# Side-chain replacements in a minibinder for dipicolinate synthase subunit B

The starting design is a 93-residue, three-helix minibinder modelled against dipicolinate synthase subunit B. Its third helix lays a row of mostly polar and acidic side chains across the target's loops and adjoining helices, while its first helix covers a more hydrophobic patch alongside. All structures and binding outcomes described here come from computation, not measurement.

Target sequence: MTLENNKIGFAVTGSFCTHSKIKNIISQMCTDGYDITPIVSFNTASMDSRFGKSSVFLSDIEDITKKKPIMSIQDAEKIGPGNFLDALVIAPCTGNTLAKLTCGITDSPVLMAAKAHMRNEKPLIIAVSTNDAMGMNFQNIGRLFNTKNIYFVPFFQDDTNKKPRSLIADFELIPQTIKAALTGRQLQPVLKCKS

Starting design: GKEEEKMIVEVAEFILEFLEKAEAEVKRVARESKSPAFVAELKAKRDRTRAFARQILEEAAKGDADESDAHDLEDLFEDFMQFLRQLLKEIDQ

Here is the predicted structure of the unmutated complex.
Amino acid sequence: MTLENNKIGFAVTGSFCTHSKIKNIISQMCTDGYDITPIVSFNTASMDSRFGKSSVFLSDIEDITKKKPIMSIQDAEKIGPGNFLDALVIAPCTGNTLAKLTCGITDSPVLMAAKAHMRNEKPLIIAVSTNDAMGMNFQNIGRLFNTKNIYFVPFFQDDTNKKPRSLIADFELIPQTIKAALTGRQLQPVLKCKS
Amino acid sequence: GKEEEKMIVEVAEFILEFLEKAEAEVKRVARESKSPAFVAELKAKRDRTRAFARQILEEAAKGDADESDAHDLEDLFEDFMQFLRQLLKEIDQ
Repeated sequence: MTLENNKIGFAVTGSFCTHSKIKNIISQMCTDGYDITPIVSFNTASMDSRFGKSSVFLSDIEDITKKKPIMSIQDAEKIGPGNFLDALVIAPCTGNTLAKLTCGITDSPVLMAAKAHMRNEKPLIIAVSTNDAMGMNFQNIGRLFNTKNIYFVPFFQDDTNKKPRSLIADFELIPQTIKAALTGRQLQPVLKCKS
Repeated sequence: GKEEEKMIVEVAEFILEFLEKAEAEVKRVARESKSPAFVAELKAKRDRTRAFARQILEEAAKGDADESDAHDLEDLFEDFMQFLRQLLKEIDQ
């Protein structure tokens, strides 16, 4: 059965070491009936690393989603007028990305897609991963958390003793967070204990 | 755990190696750009990325680095690379 409100933008930043985890989540969402439009950062689109070639990652994502990833600011901007997406997720969403979102900066395909999508007043889902979440970025998280149509993937402190300001989203909860957000609800509990 | 820390170290080392190779392009921008302010900003982005990568390696040696460090570093590196590409495009016009 096809889900209603199933057009999901999935914005993947340059997460070299997490590409496998992200591919698995996208693949499971496609199997569940979501129509995934991938959006990738410049480095994800063009930079090979010790974790693999960018061309292989892009080909895998295209095979999984049946769509060519959005890789340019120009193509990302088209999301706005088209009112194409029912929801957009950013995973991971780093401290720098949180700050730029808060300030309205659109200097990447991911950030342009987010701004264009938010103009349509539809859900934006944020999977936080930053060592500065409860430092200077706490203000940005607070502002974004209180913004209409922004929802957070539940998150936790990974190591309260060694990294007390770090917050990391539970990426496995991305699909459930999207589903809740599509009905206007923040998945709870949003503050998790690691167990 | 140890597997996660190994991956974090590999990200930081890769970025440091890349910044060393990119230094020629930074110097080219410094020579050919019409904007001293943009050159200064480019160098500041490089320096912040390099410093954070080195900090992560120091923290990893103590067992203190985590996945969010790698994600933040990659984002700083992306920001540097995007600005570098923009300035290289401008001097080539």

Each variant is built on the best design so far, called the template, and compared with it. Replaced residues always belong to the binder.

## Serine 68 to threonine, arginine 85 to glutamine

In the third helix, Ser68 touches the target's Thr130 and Ile168 and hydrogen bonds to its Ser166 and Asn131 backbone. Farther along, Arg85 bonds to target Asn43 and Ser46.

The pair of replacements is predicted to be beneficial and gives the new template. Thr68 keeps the Ser166 bond, loses the one to Asn131 and extends its packing to target Ser129, while Gln85 rests on target Phe42. Threonine plausibly helps by adding a methyl group while retaining a hydroxyl, although neither replacement is tested alone.

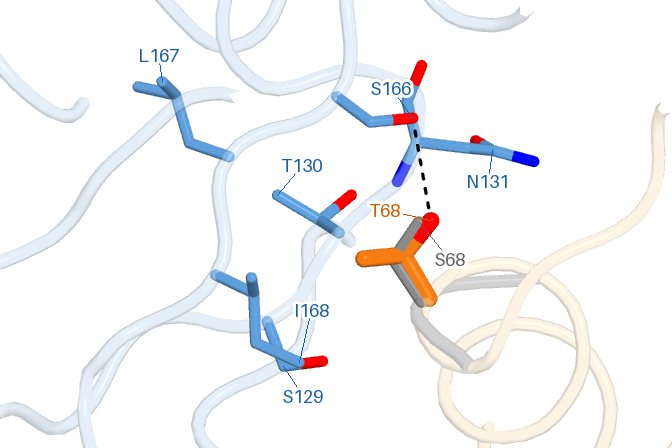
Serine 68 to threonine near target Ser129, Ser166 and Ile168, with the old side chain gray, the new one orange and target residues blue. These views use one predicted model apiece and draw its polar contacts as dashes; a bond that most other predictions lack is treated as absent in the text.

## Aspartate 69 to tyrosine, glutamate 74 to histidine

Asp69 hydrogen bonds to target Asn131 and forms a salt bridge with target Lys163. Glu74 bonds to the target backbone at Ser15 and Phe16.

Computed binding goes down sharply, and the binder shifts. Tyr69 merely leans on Asn131, and His74 bonds to the backbone of target Gly14 instead. Losing carboxylates suited to a lysine and to backbone amides is a likely cause.

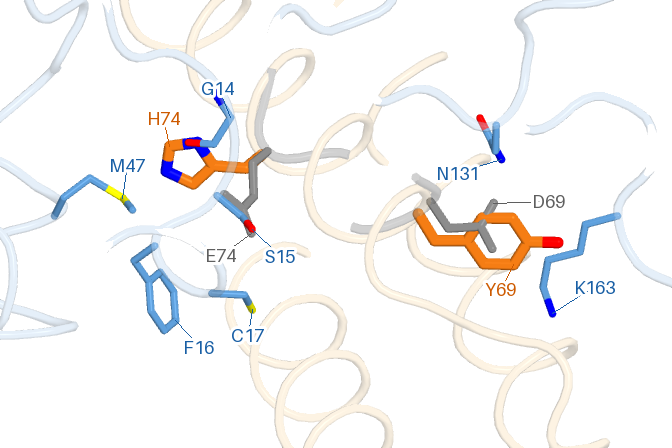
Aspartate 69 to tyrosine and glutamate 74 to histidine, with target Ser15, Phe16, Asn131 and Lys163.

## Glutamate 10 to serine, glutamate 13 to glutamine, glutamate 67 to leucine

In the first helix, Glu10 grazes target Arg50 and Phe51, and Glu13 pairs with that arginine. Glu67, early in the third helix, lies against target Ile168.

The combination is predicted to be neutral and is not kept. Ser10 contacts Phe51, Gln13 hydrogen bonds to Arg50, and Leu67 still meets Ile168. These positions seem not to need their charges.

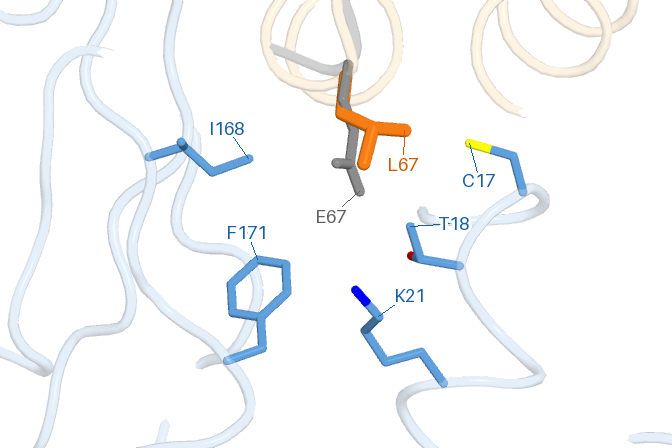
Glutamate 67 to leucine, with target Cys17, Lys21 and Ile168.

## Aspartate 72 to glutamine

From the third helix, Asp72 hydrogen bonds to target Thr130 and to the target backbone at Gly95 and Asn131.

This replacement is expected to reduce affinity. Gln72 touches Asn131 but makes none of those bonds, and binder Thr68 loses contact with target Ile168. The site probably favors a short carboxylate over a longer, neutral amide.

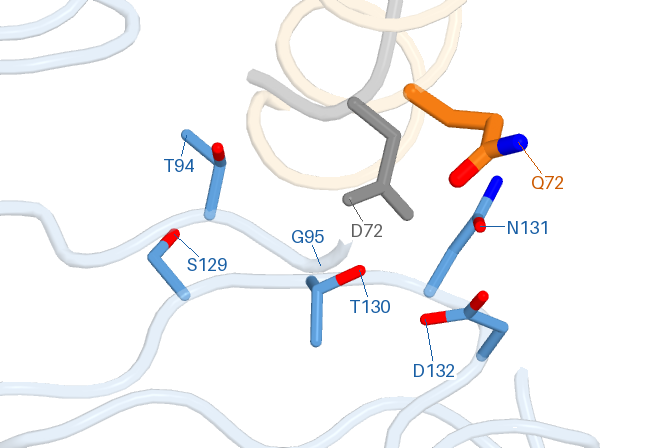
Aspartate 72 to glutamine, with target Gly95, Thr130 and Asn131.

## Glutamate 13 to phenylalanine, threonine 68 to isoleucine

Glu13 forms a salt bridge with target Arg50, while Thr68 sits against target residues 129 to 131 and bonds to target Ser166.

By the model, the variant is far less likely to bind. It cannot be placed reliably, so its contacts are unknown. Isoleucine is bulkier than threonine and lacks the hydroxyl, which may matter, but the phenylalanine could also contribute.

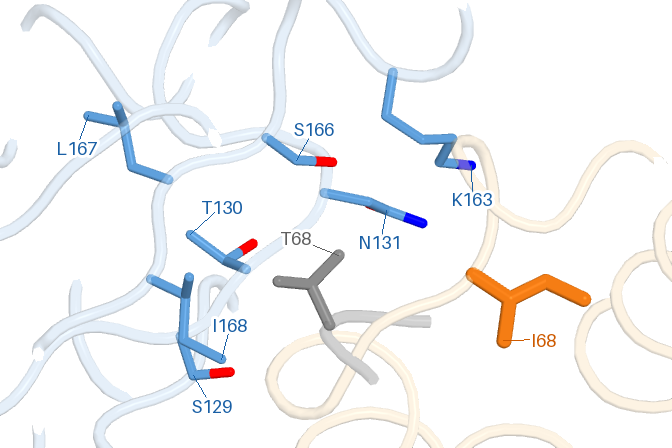
Threonine 68 to isoleucine, overlaid on the template's pose near target Thr130, Asn131 and Ser166.

## Aspartate 72 to phenylalanine, aspartate 75 to lysine, glutamate 78 to lysine

These acids line the third helix. Asp72 bonds around target Thr130; Asp75 to target Thr94, Asn96 and Thr97; and Glu78 to target Ser41 and the backbone just beyond it.

The replacements are predicted to be strongly deleterious, and no dependable pose emerges. An aromatic ring and positively charged lysines presumably cannot stand in for this row of hydrogen bond acceptors.

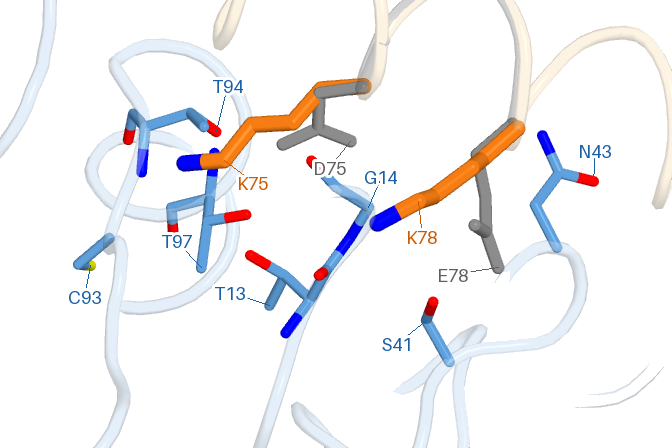
Aspartate 75 to lysine and glutamate 78 to lysine, overlaid on the template's pose near target Ser41, Asn43, Thr94 and Thr97.

## Glutamate 13 to aspartate, aspartate 64 to glutamine, aspartate 72 to asparagine

Glu13 pairs with target Arg50, the loop residue Asp64 brushes target Lys162 and Lys163, and Asp72 bonds to target Gly95, Thr130 and Asn131.

Computed binding falls steeply. Asp13 scarcely reaches Arg50, Gln64 rests on Lys162, and Asn72 touches Asn131 without the former bonds. Asparagine nearly matches aspartate in size, so charge may matter at position 72, though the accompanying replacements cloud that inference.

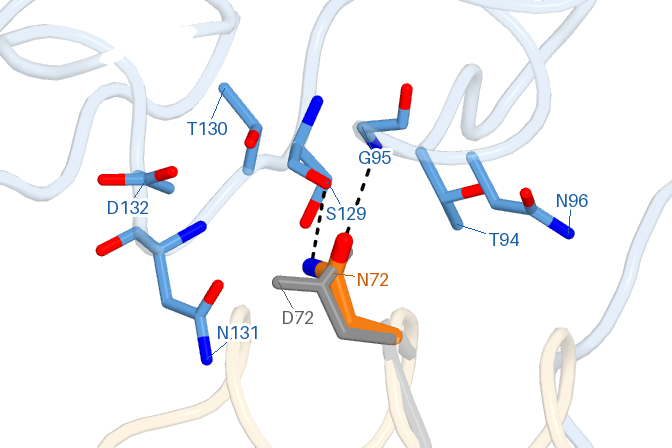
Aspartate 72 to asparagine, with target Gly95, Thr130 and Asn131.

## Glutamate 13 to isoleucine, glutamate 67 to tryptophan

Glu13 offsets the charge of target Arg50, and Glu67 touches target Ile168.

Predicted affinity is essentially unchanged, and the template stays. Ile13 makes no lasting contact, while Trp67 lies on target Cys17. The salt bridge appears dispensable, unless the new packing compensates for its loss.

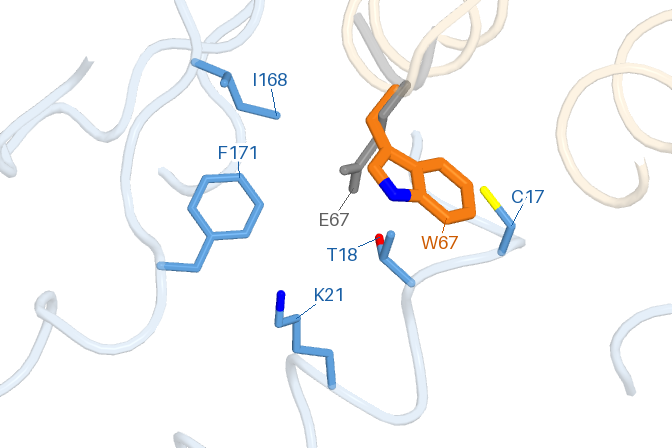
Glutamate 67 to tryptophan, with target Cys17, Ile168 and Phe171.

## Phenylalanine 18 to glutamine

Phe18, in the first helix, rests against target Met47.

The replacement is predicted to be neutral, leaving the template as it is. Gln18 has no persistent partner on the target, suggesting that the ring's contact with the methionine contributes little.

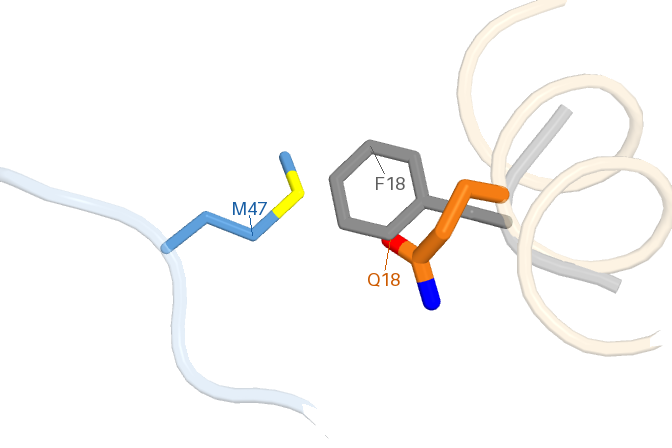
Phenylalanine 18 to glutamine, with target Met47.

## Threonine 68 to glutamine

Thr68 fits between target residues 129 to 131 and target Ile168, bonding to the nearby Ser166.

The model rates this variant less likely to bind. Gln68 retains some packing but loses the Ser166 bond, and binder Glu59 and Asp66 lose contact with target Lys163. Although new bonds form from the binder's loop, a small hydroxyl-bearing residue seems to fit better.

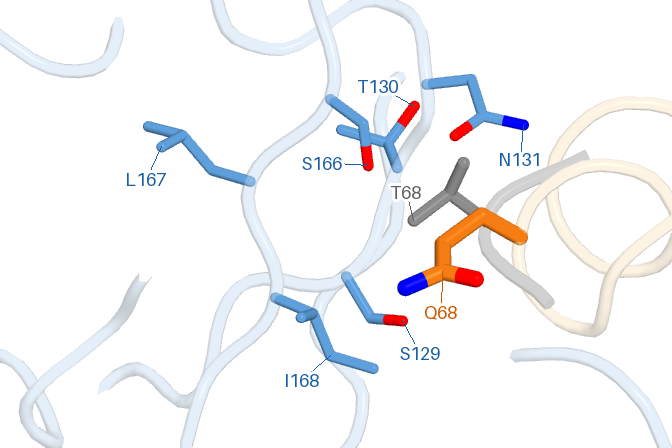
Threonine 68 to glutamine, with target Ser129, Ser166 and Ile168.

## Glutamate 67 to isoleucine, threonine 68 to isoleucine, aspartate 72 to glutamate

Glu67 and Thr68 both meet target Ile168. Thr68 also bonds to target Ser166, and Asp72 to target Thr130 and nearby backbone.

The combination is expected to reduce affinity greatly, and its placement is uncertain. Removing the hydroxyl at 68 and lengthening the acid at 72 are plausible causes, but their effects cannot be separated.

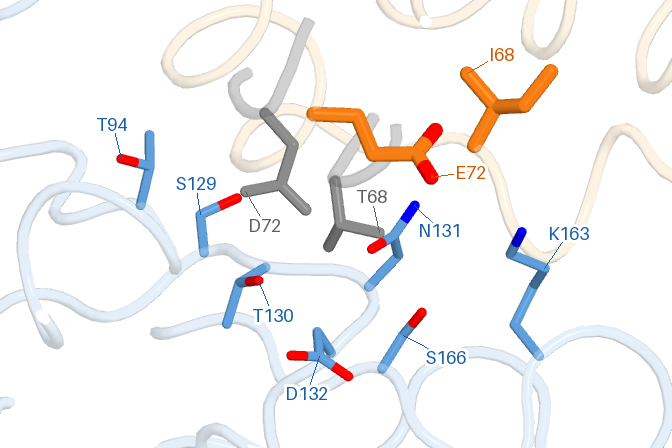
Threonine 68 to isoleucine and aspartate 72 to glutamate, overlaid on the template's pose near target Thr130, Asn131 and Ser166.

## Glutamate 78 to aspartate

Glu78 bonds to target Ser41 and to the backbone of Phe42 and Asn43, at the start of a target helix.

Computed binding goes up, and this variant becomes the template. Asp78 keeps the same partners. Binder Leu76 now meets target Asn96, which binder Asp75 releases, and binder Met81 reaches target Asn43. Backbone amides at the start of a helix suit either acid, but the shorter one may let neighboring side chains settle closer.

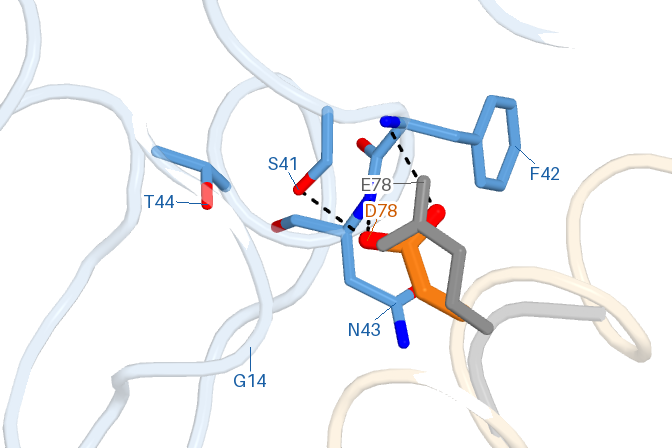
Glutamate 78 to aspartate, with target Ser41, Phe42 and Asn43.

## Histidine 71 to asparagine, aspartate 72 to asparagine

His71 nestles against target Pro92 and Phe171 and bonds to target Ser129. Asp72 holds the target backbone at Gly95 and Asn131.

The pair is predicted to be highly deleterious. Asn71 keeps the Ser129 bond but leaves Pro92 and Phe171. Asn72 bonds to target Thr130 and Asn131, yet the old backbone bonds are gone. New polar contacts apparently cannot make up for the ring and the carboxylate together.

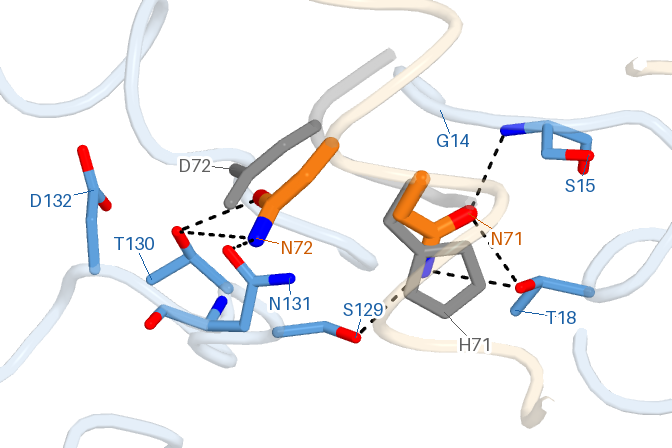
Histidine 71 to asparagine and aspartate 72 to asparagine, with target Ser15, Ser129, Thr130 and Asn131.

## Phenylalanine 18 to glutamine, aspartate 66 to threonine, glutamate 67 to isoleucine

Phe18 touches target Met47. Asp66, in the loop before the third helix, lies against target Lys163 and near the negative charge of target Asp158. Glu67 meets target Ile168 and, in this template, pairs with target Lys21.

Together the replacements are expected to enhance affinity, and all are carried forward. Thr66 hydrogen bonds to Asp158, while Gln18 and Ile67 make only glancing contact. Exchanging repulsion for a hydrogen bond is a reasonable explanation, particularly as Gln18 alone appears neutral, but no variant isolates Thr66.

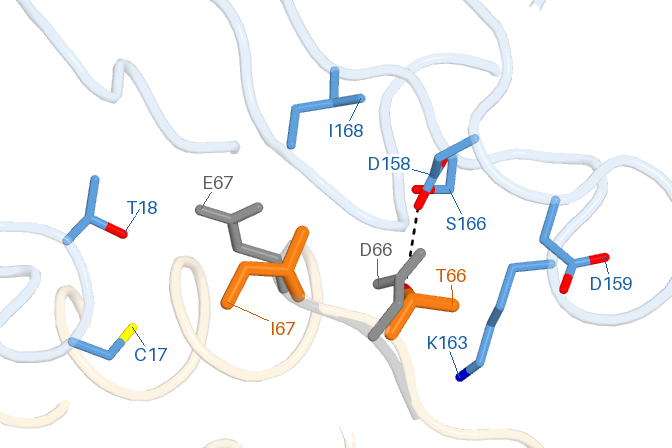
Aspartate 66 to threonine and glutamate 67 to isoleucine, with target Cys17, Asp158, Lys163 and Ile168.

## Aspartate 78 to glutamate

Asp78 bonds to target Ser41 and the target backbone at Phe42 and Asn43.

Restoring glutamate makes the design much less likely to bind, by the model. Glu78 forms the same bonds, but binder Leu76 leaves target Asn96 and binder Glu74 loses its bond to the backbone of target Cys17. The extra methylene probably disturbs how the helix sits, though the contacts do not fully explain so large an effect.

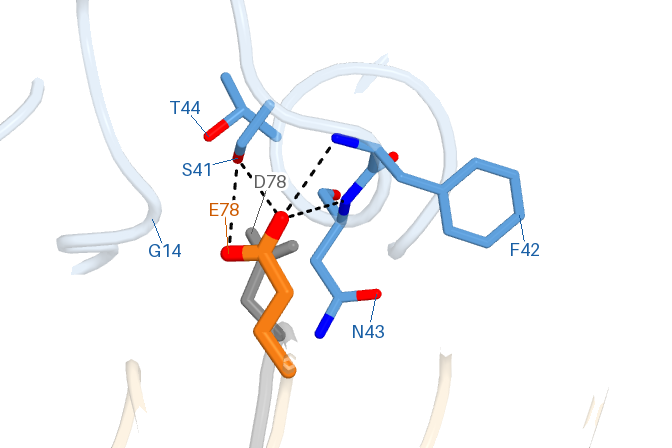
Aspartate 78 to glutamate, with target Ser41, Phe42 and Asn43.

## Aspartate 78 to phenylalanine, aspartate 79 to valine

Asp78 engages target residues 41 to 43, while Asp79 forms a salt bridge with target Lys100 close to the like-charged target Asp107.

Computed binding drops heavily, with no trustworthy pose. Nonpolar side chains can supply neither the hydrogen bonds nor the salt bridge, which likely outweighs any relief of repulsion.

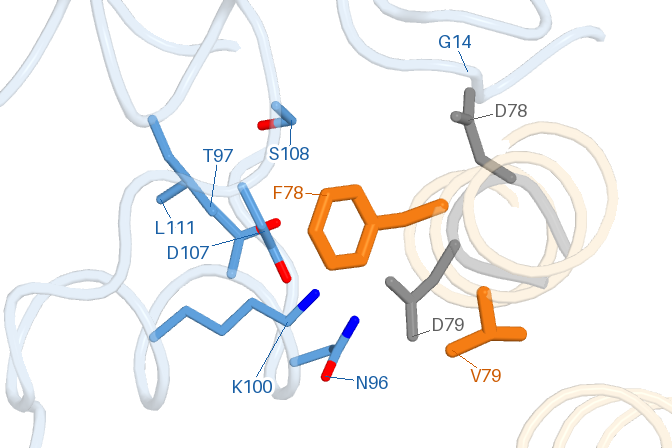
Aspartate 78 to phenylalanine and aspartate 79 to valine, overlaid on the template's pose near target Thr97, Lys100 and Asp107.

## The resulting design and what the target favors

The best design carries Gln18, Thr66, Ile67, Thr68, Asp78 and Gln85. It is predicted to be far more likely to bind than the starting design, and its interface is modelled with confidence.

Final design: GKEEEKMIVEVAEFILEQLEKAEAEVKRVARESKSPAFVAELKAKRDRTRAFARQILEEAAKGDATITDAHDLEDLFDDFMQFLQQLLKEIDQ

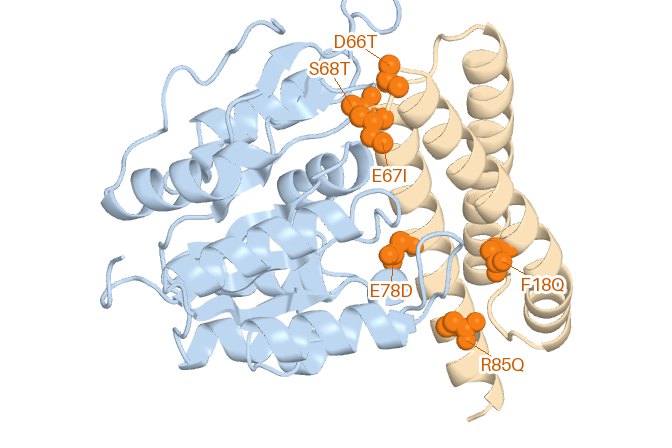
The final complex, with the target pale blue, the binder pale orange and side chains that differ from the start as orange spheres.

The predictions favor a binder whose third helix offers closely fitted hydrogen bond partners. The clearest preferences are aspartate at 72, against target Gly95, Thr130 and Asn131; aspartate rather than glutamate at 78, against target Ser41 to Asn43; and a small hydroxyl-bearing residue such as threonine at 68, beside target Ser166. Combined replacements also support keeping histidine at 71 and acids at 69, 74, 75 and 79, and using a neutral hydrogen bond donor at 66, near target Asp158.

In the binder's first helix, Met7, Val11 and Phe14 cover the target's Phe16, Cys17, Met47 and Phe51, although no variant tests them. Binder positions 10, 13, 18 and 67 appear more tolerant. The predictions weigh against lengthening the side chains at 68, 72 or 78, and against trading the third helix's central acids for neutral, hydrophobic or positive residues.